Client: The target is a bacterial glutaredoxin family protein: MPEVTVYTTSTCPWCSKLKSFLKEEGISFTEVNVGEDPEAARRMVKLTGQRSVPVTTIDEQIIIGYDPDGIRAALADVEAGES

The starting nanobody, numbered sequentially, is: QVQLQESGGGLVMTGGSLRLSCAVSGRTSSINTMAWFRQAPGKEREFVSGMLLEGGNTYSADSVKDRFTISRDKTKNTVYLQMNSLKPEDTAVYYCAAANLGPTVISLNRRRYDYWGQGTQVTVSS

Structure prediction before any mutation:
Amino acid sequence: MPEVTVYTTSTCPWCSKLKSFLKEEGISFTEVNVGEDPEAARRMVKLTGQRSVPVTTIDEQIIIGYDPDGIRAALADVEAGES
Amino acid sequence: QVQLQESGGGLVMTGGSLRLSCAVSGRTSSINTMAWFRQAPGKEREFVSGMLLEGGNTYSADSVKDRFTISRDKTKNTVYLQMNSLKPEDTAVYYCAAANLGPTVISLNRRRYDYWGQGTQVTVSS
Repeated sequence: MPEVTVYTTSTCPWCSKLKSFLKEEGISFTEVNVGEDPEAARRMVKLTGQRSVPVTTIDEQIIIGYDPDGIRAALADVEAGES
Repeated sequence: QVQLQESGGGLVMTGGSLRLSCAVSGRTSSINTMAWFRQAPGKEREFVSGMLLEGGNTYSADSVKDRFTISRDKTKNTVYLQMNSLKPEDTAVYYCAAANLGPTVISLNRRRYDYWGQGTQVTVSS
């Protein structure tokens, strides 16, 4: 099973849409809310140069922003043994 | 059709800083993701930091994410890696890489990158 993690904040409408998409597709994921963890929030801003939520990781693939097609492609790559 | 050339490596003391540069030439419209990788002696080439050329979003490995910053000069087709608070374990050859992964994807997998520079040595002494 690929490991899917979603980085979010509580005030992010696109994060809400992304989580709904993942649930409708039956994709299990772990959520990291960077708005509830000031340390994670500072690190995210420093590392990304922007407050770029949502961010989805699927094993070794990083998808930035709301991109259902990008997520589907990354899942297909991991299942084909690309990871 | 894309050529990458790293520069800026060298010898630096623990706690020091360096800025690496990656000059990009050729058909730059054919790539949308760039990343820095590094390879210490006897180890596999590992992901350090990457960015989407459109929009400028970045992602960095946990081991460097509060010390290294990837950036680019939009006018010079040059990508940088600012390395602060350097440690001996950062000693490696640093490589610039590029690919077309789509507009939103950064990959930690070196095999997803089609274009590579020749590398620049960074040595951090205690």

Consultant: None of these binders has been made or tested; structures and binding effects alike are predictions.

Client: True or false: swapping Tyr59 to Phe costs the binder some binding.

Consultant: False; predicted binding is retained. In CDR2, Tyr59 rests against the target's Ile62. Phe keeps that contact and also reaches Leu47 and Thr48, so the hydroxyl seems dispensable. With no gain, the starting sequence remains the working design.

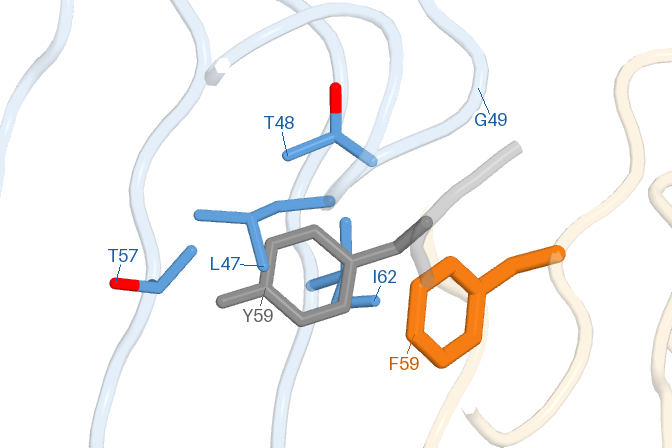
Tyr59 to Phe, old side chain gray and new orange, with target residues including Leu47, Thr48 and Ile62 in blue. Throughout, dashed lines are the polar contacts of just the one model drawn; a bond that most other predictions lack is treated as absent in the text.

Client: Does the Ile106 to Val mutant bind less well than the working design?

Consultant: Yes, less well, by prediction. Ile106, in CDR3, forms a backbone hydrogen bond with the target's strand at Ile62. Val has the same backbone, yet the mutant can't be placed reliably, suggesting that Ile's extra carbon helps seat the loop.

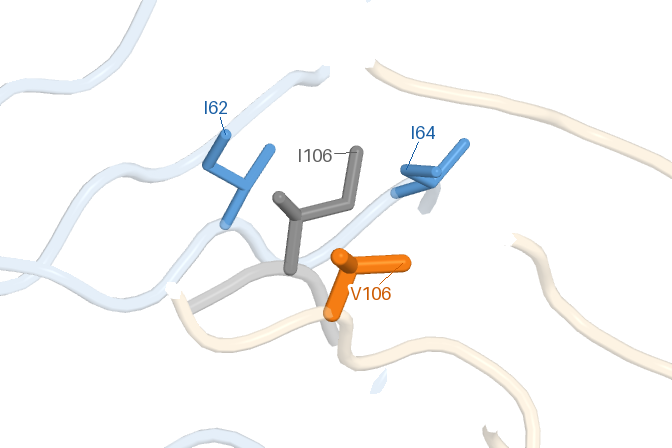
Ile106 to Val, with target Ile62 and Ile64.

Client: How's binding affected by Ser107 to Asn?

Consultant: Negatively, the predictions say. Ser107 in CDR3 hydrogen-bonds to the target's Gln61. Asn can form hydrogen bonds too, but its position on the target is uncertain; its larger amide may not fit here.

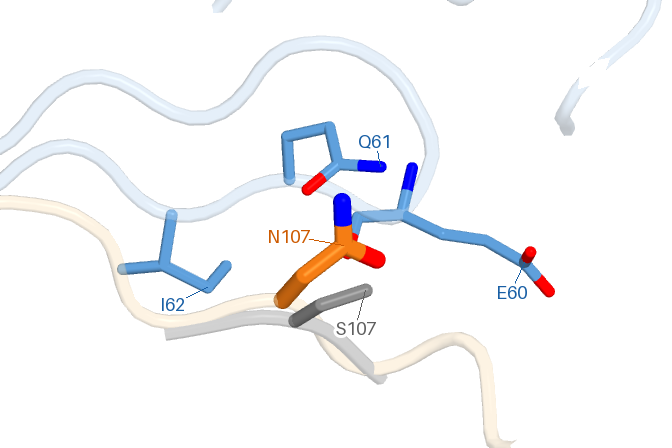
Ser107 to Asn, overlaid on the earlier design's pose, with target Glu60, Gln61 and Ile62.

Client: I'm thinking about Leu52 to Ile. Worth it?

Consultant: Probably not; binding is predicted to fall. Leu52 in CDR2 lies against the target's Ile64, and with Ile no dependable complex emerges. Both are equally large and greasy, so branching closer to the backbone may spoil the fit.

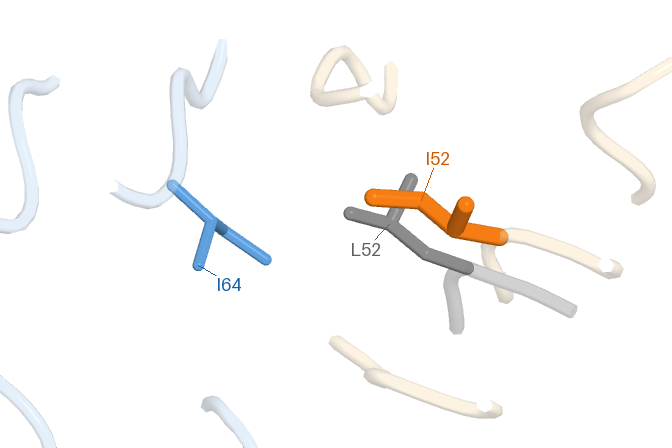
Leu52 to Ile, with target Ile64.

Client: Say we engineer Val105 to Ser. Gain, loss, or no real change?

Consultant: A predicted loss. Val105 in CDR3 makes a hydrophobic contact with the target's Ile63. Small, polar Ser would cover that side chain poorly, which may be why the mutant finds no clear binding position.

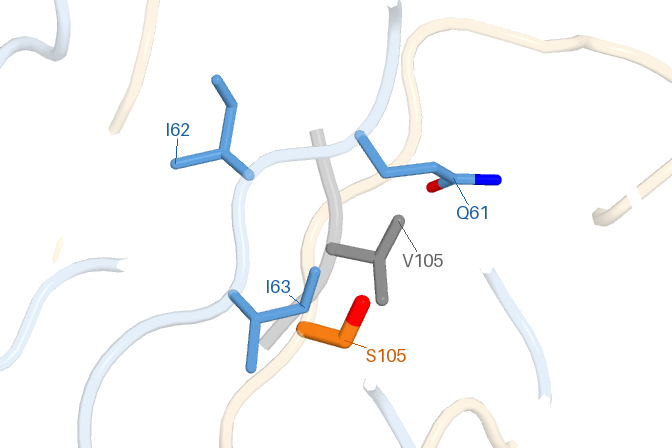
Val105 to Ser, with target Gln61, Ile62 and Ile63.

Client: True or false: Asn109 to Tyr costs some binding.

Consultant: True, binding is expected to drop. Asn109 in CDR3 sits against the target's Glu60. Tyr leaves the modelled arrangement in doubt, perhaps because a bulky ring suits that spot less than a compact amide.

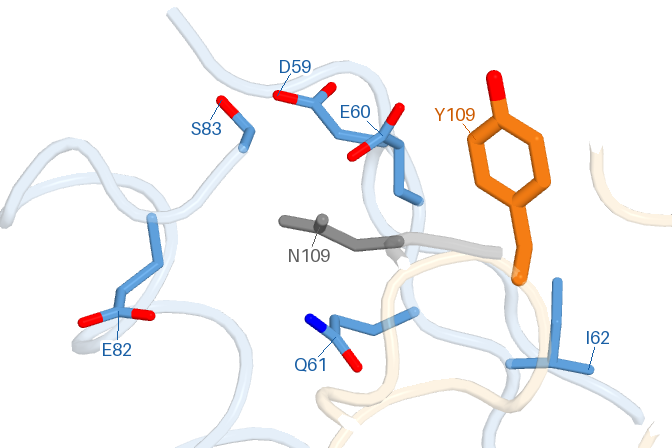
Asn109 to Tyr, overlaid on the earlier design's pose, with target residues including Glu60, Glu82 and Ser83.

Client: Does the Ser107 to Met mutant bind less well?

Consultant: Yes, it is predicted to. Met lacks the hydroxyl that bonds to the target's Gln61, and its placement is unreliable. Since polar Asn also loses, small size may matter here as much as polarity.

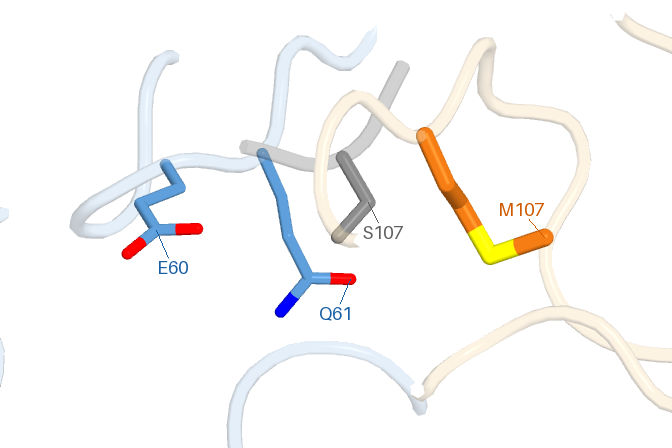
Ser107 to Met, with target Glu60 and Gln61.

Client: How's binding affected by Thr58 to Ser?

Consultant: It isn't, really, as modelled. Thr58 in CDR2 only grazes the target's Thr48 and Gly49, and Ser brushes Thr48 and Gln50. The methyl group apparently contributes little. The working design keeps Thr.

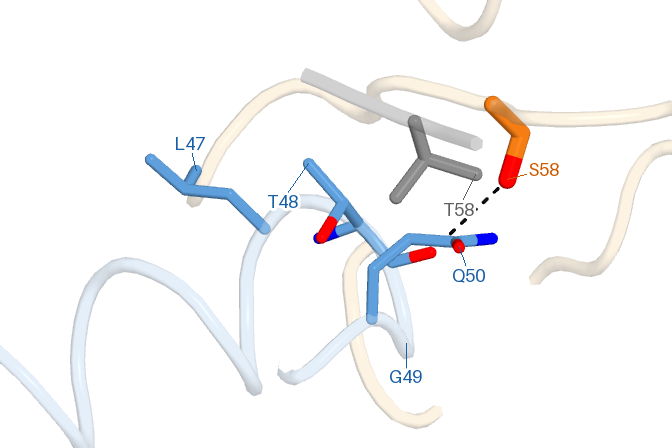
Thr58 to Ser, with target Thr48, Gly49 and Gln50.

Client: Is Asn109 to Val worth it?

Consultant: Probably not; weaker binding is predicted. Val puts pure hydrocarbon where Asn meets the target's acidic Glu60, and no convincing complex results. Val is compact, so bulk alone can't explain this position's preference; the amide itself probably matters.

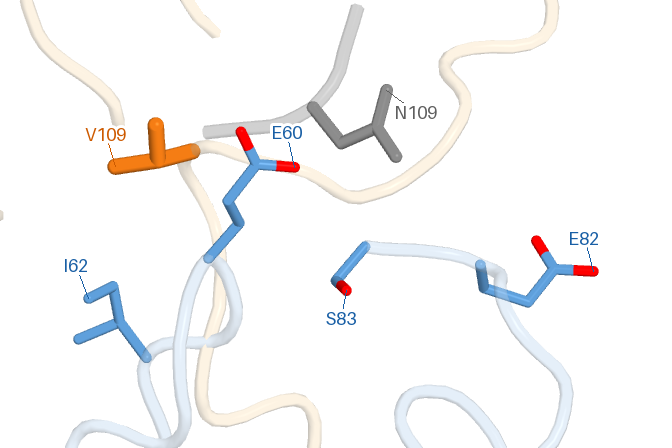
Asn109 to Val, overlaid on the earlier design's pose, with target Glu60, Ile62, Glu82 and Ser83.

Client: Say we put in Arg112 to Lys. Gain, loss, or no real change?

Consultant: A predicted gain. Arg112 in CDR3 forms a salt bridge with Asp77 on a target helix, and Lys keeps both the positive charge and the bridge. The contacts don't explain the improvement. This mutant becomes the working design.

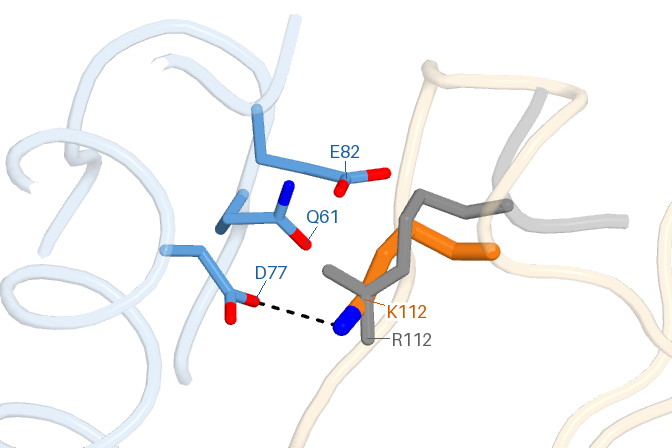
Arg112 to Lys, with target Gln61, Asp77 and Glu82.

Client: True or false: Arg111 to Asn costs some binding.

Consultant: False; computed binding holds. Neither residue makes a lasting contact with the target from this CDR3 position, which probably explains why the charge can go. The swap isn't carried forward.

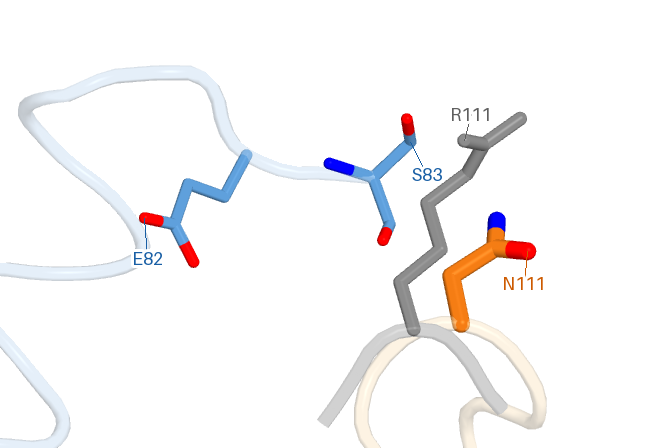
Arg111 to Asn, with target Glu82 and Ser83.

Client: Does the Asn109 to Arg mutant bind less well than the working design?

Consultant: Yes, far less well, by prediction. Asn109 now touches the target's Glu60 and Ser83, and hydrogen-bonds to the Ser83 backbone. Arg might seem a natural partner for glutamate, but the mutant has no trustworthy placement. As with Tyr and Val, the likely problem is losing a short amide that fits.

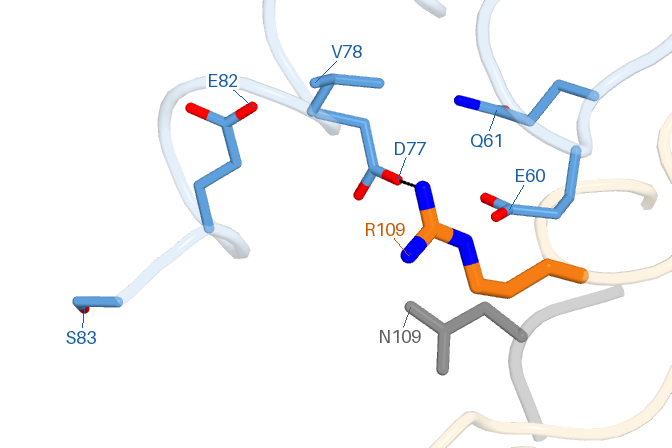
Asn109 to Arg, with target residues including Glu60, Asp77 and Ser83.

Client: How's binding affected by Thr104 to Asn?

Consultant: Positively, and the predicted gain is large. Both residues, in CDR3, pair with the backbone of the target's Ile64, and both touch and hydrogen-bond to its Asp67. The new contacts appear elsewhere: binder Thr58 makes a backbone hydrogen bond to target Gln50, binder Tyr59 meets Gly49, and binder Ile106 meets Ile64. Asn may let both loops settle more closely. It joins Lys112 in the working design.

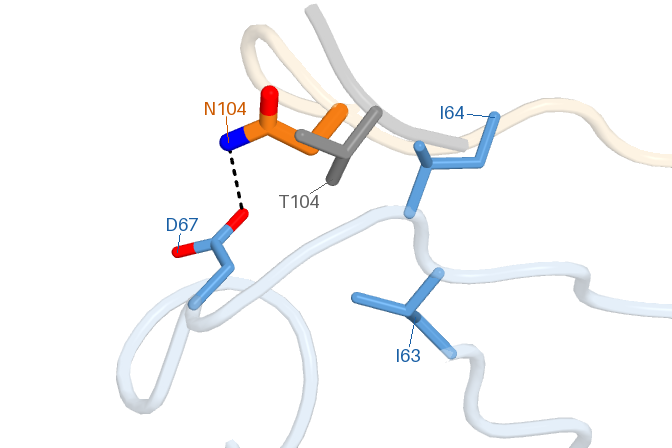
Thr104 to Asn, with target Ile63, Ile64 and Asp67.

Client: I'm considering Tyr59 to Val. Worth it?

Consultant: Probably, yes. A gain in binding is predicted. Tyr59 now touches the target's Leu47, Thr48, Gly49 and Ile62, and Val keeps all but Leu47. Together with the earlier Phe mutant, this suggests that nonpolar contact is enough and a compact side chain may fit better than a ring. Val59 enters the working design.

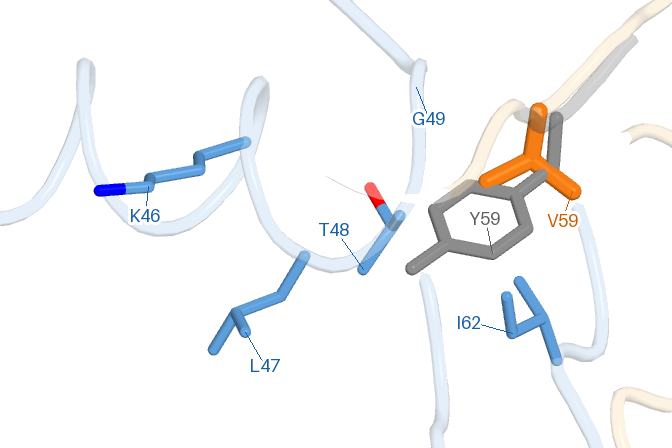
Tyr59 to Val, with target Leu47, Thr48, Gly49 and Ile62.

Client: Say we engineer Asn104 to Val. Gain, loss, or no real change?

Consultant: A large predicted loss. Val's side chain can't replace Asn's hydrogen bond to the target's Asp67, and the modelled complex becomes uncertain. Val is shaped much like the original Thr, which does make that bond, so polarity appears to be the requirement.

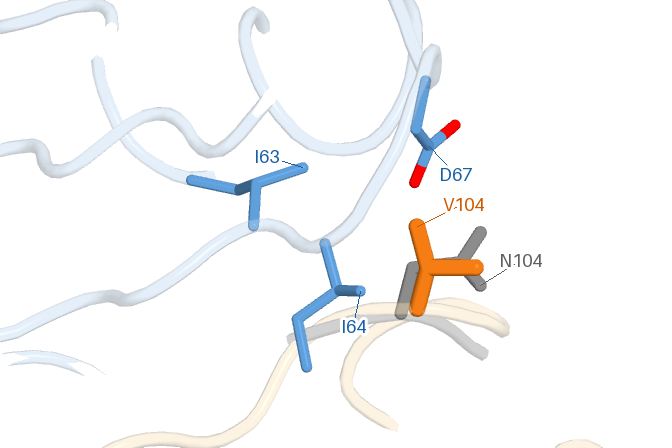
Asn104 to Val, with target Ile63, Ile64 and Asp67.

Client: True or false: Ile106 to Ser costs some binding.

Consultant: True, and the predicted cost is large. Ser keeps the backbone bond to the target's Ile62 but loses the hydrophobic contact with Ile64. Elsewhere, binder Asn57 and Thr58 lose their hydrogen bonds to target Gln50, and binder Val59 trades Thr48 for Leu47. Binder Ser60 gains a backbone bond with Leu47, and binder Lys65 meets Lys46, without making up the loss. As the Val106 mutant also suggests, the full Ile side chain seems to hold the binder in place.

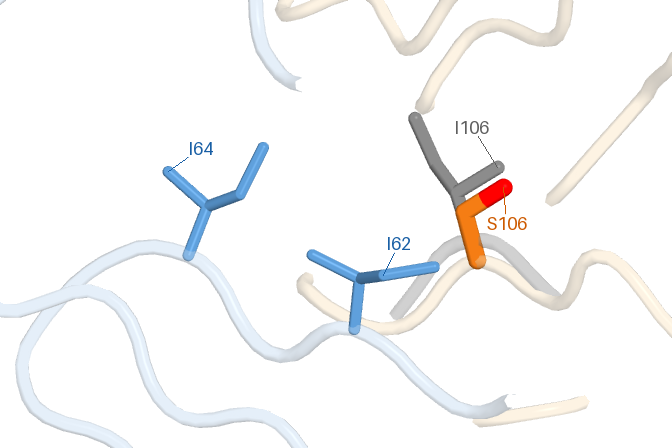
Ile106 to Ser, with target Ile62 and Ile64.

Client: Which design comes out best overall?

Consultant: The one combining Arg112 to Lys, Thr104 to Asn and Tyr59 to Val. It has a confidently modelled interface and is predicted to bind far better than the start. Its sequence is: QVQLQESGGGLVMTGGSLRLSCAVSGRTSSINTMAWFRQAPGKEREFVSGMLLEGGNTVSADSVKDRFTISRDKTKNTVYLQMNSLKPEDTAVYYCAAANLGPNVISLNRRKYDYWGQGTQVTVSS

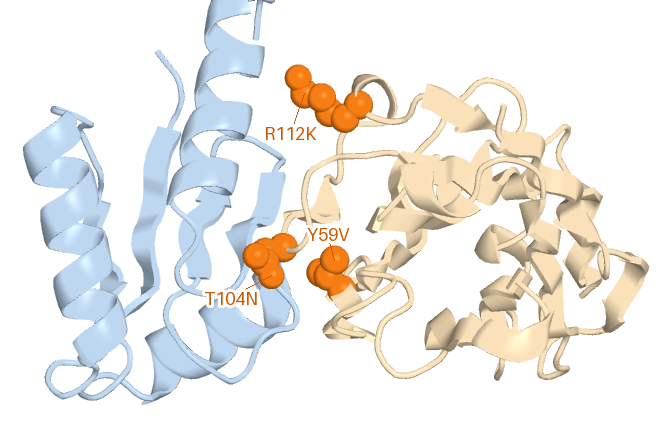
The whole final complex, target pale blue and binder pale orange, with side chains that differ from the start as orange spheres.

Client: So what does this target want from a binder?

Consultant: The predictions favor a CDR3 that runs along the target's exposed strand, with binder residues 104, 106 and 108 making backbone hydrogen bonds to Ile64, Ile62 and Glu60. Hydrophobic side chains cover the strand's isoleucines: binder Leu52 and Ile106 on Ile64, Val105 on Ile63, and Val59 and Leu108 on Ile62.

Around that core, they favor short polar groups: binder Asn104 at target Asp67, Ser107 at Gln61 and Asn109 at Glu60. Binder Asn57 and Thr58 add hydrogen bonds to Gln50. Lys is preferred to Arg at binder position 112, although in the final model it rests against the target's Gln61 rather than bridging to Asp77.

Binder positions 58 and 111 tolerate the swaps tried. The predictions argue against shrinking Ile106, reshaping Leu52, making Val105 polar, enlarging Ser107, removing the polar group at 104, or replacing Asn109, even with a charge that looks complementary.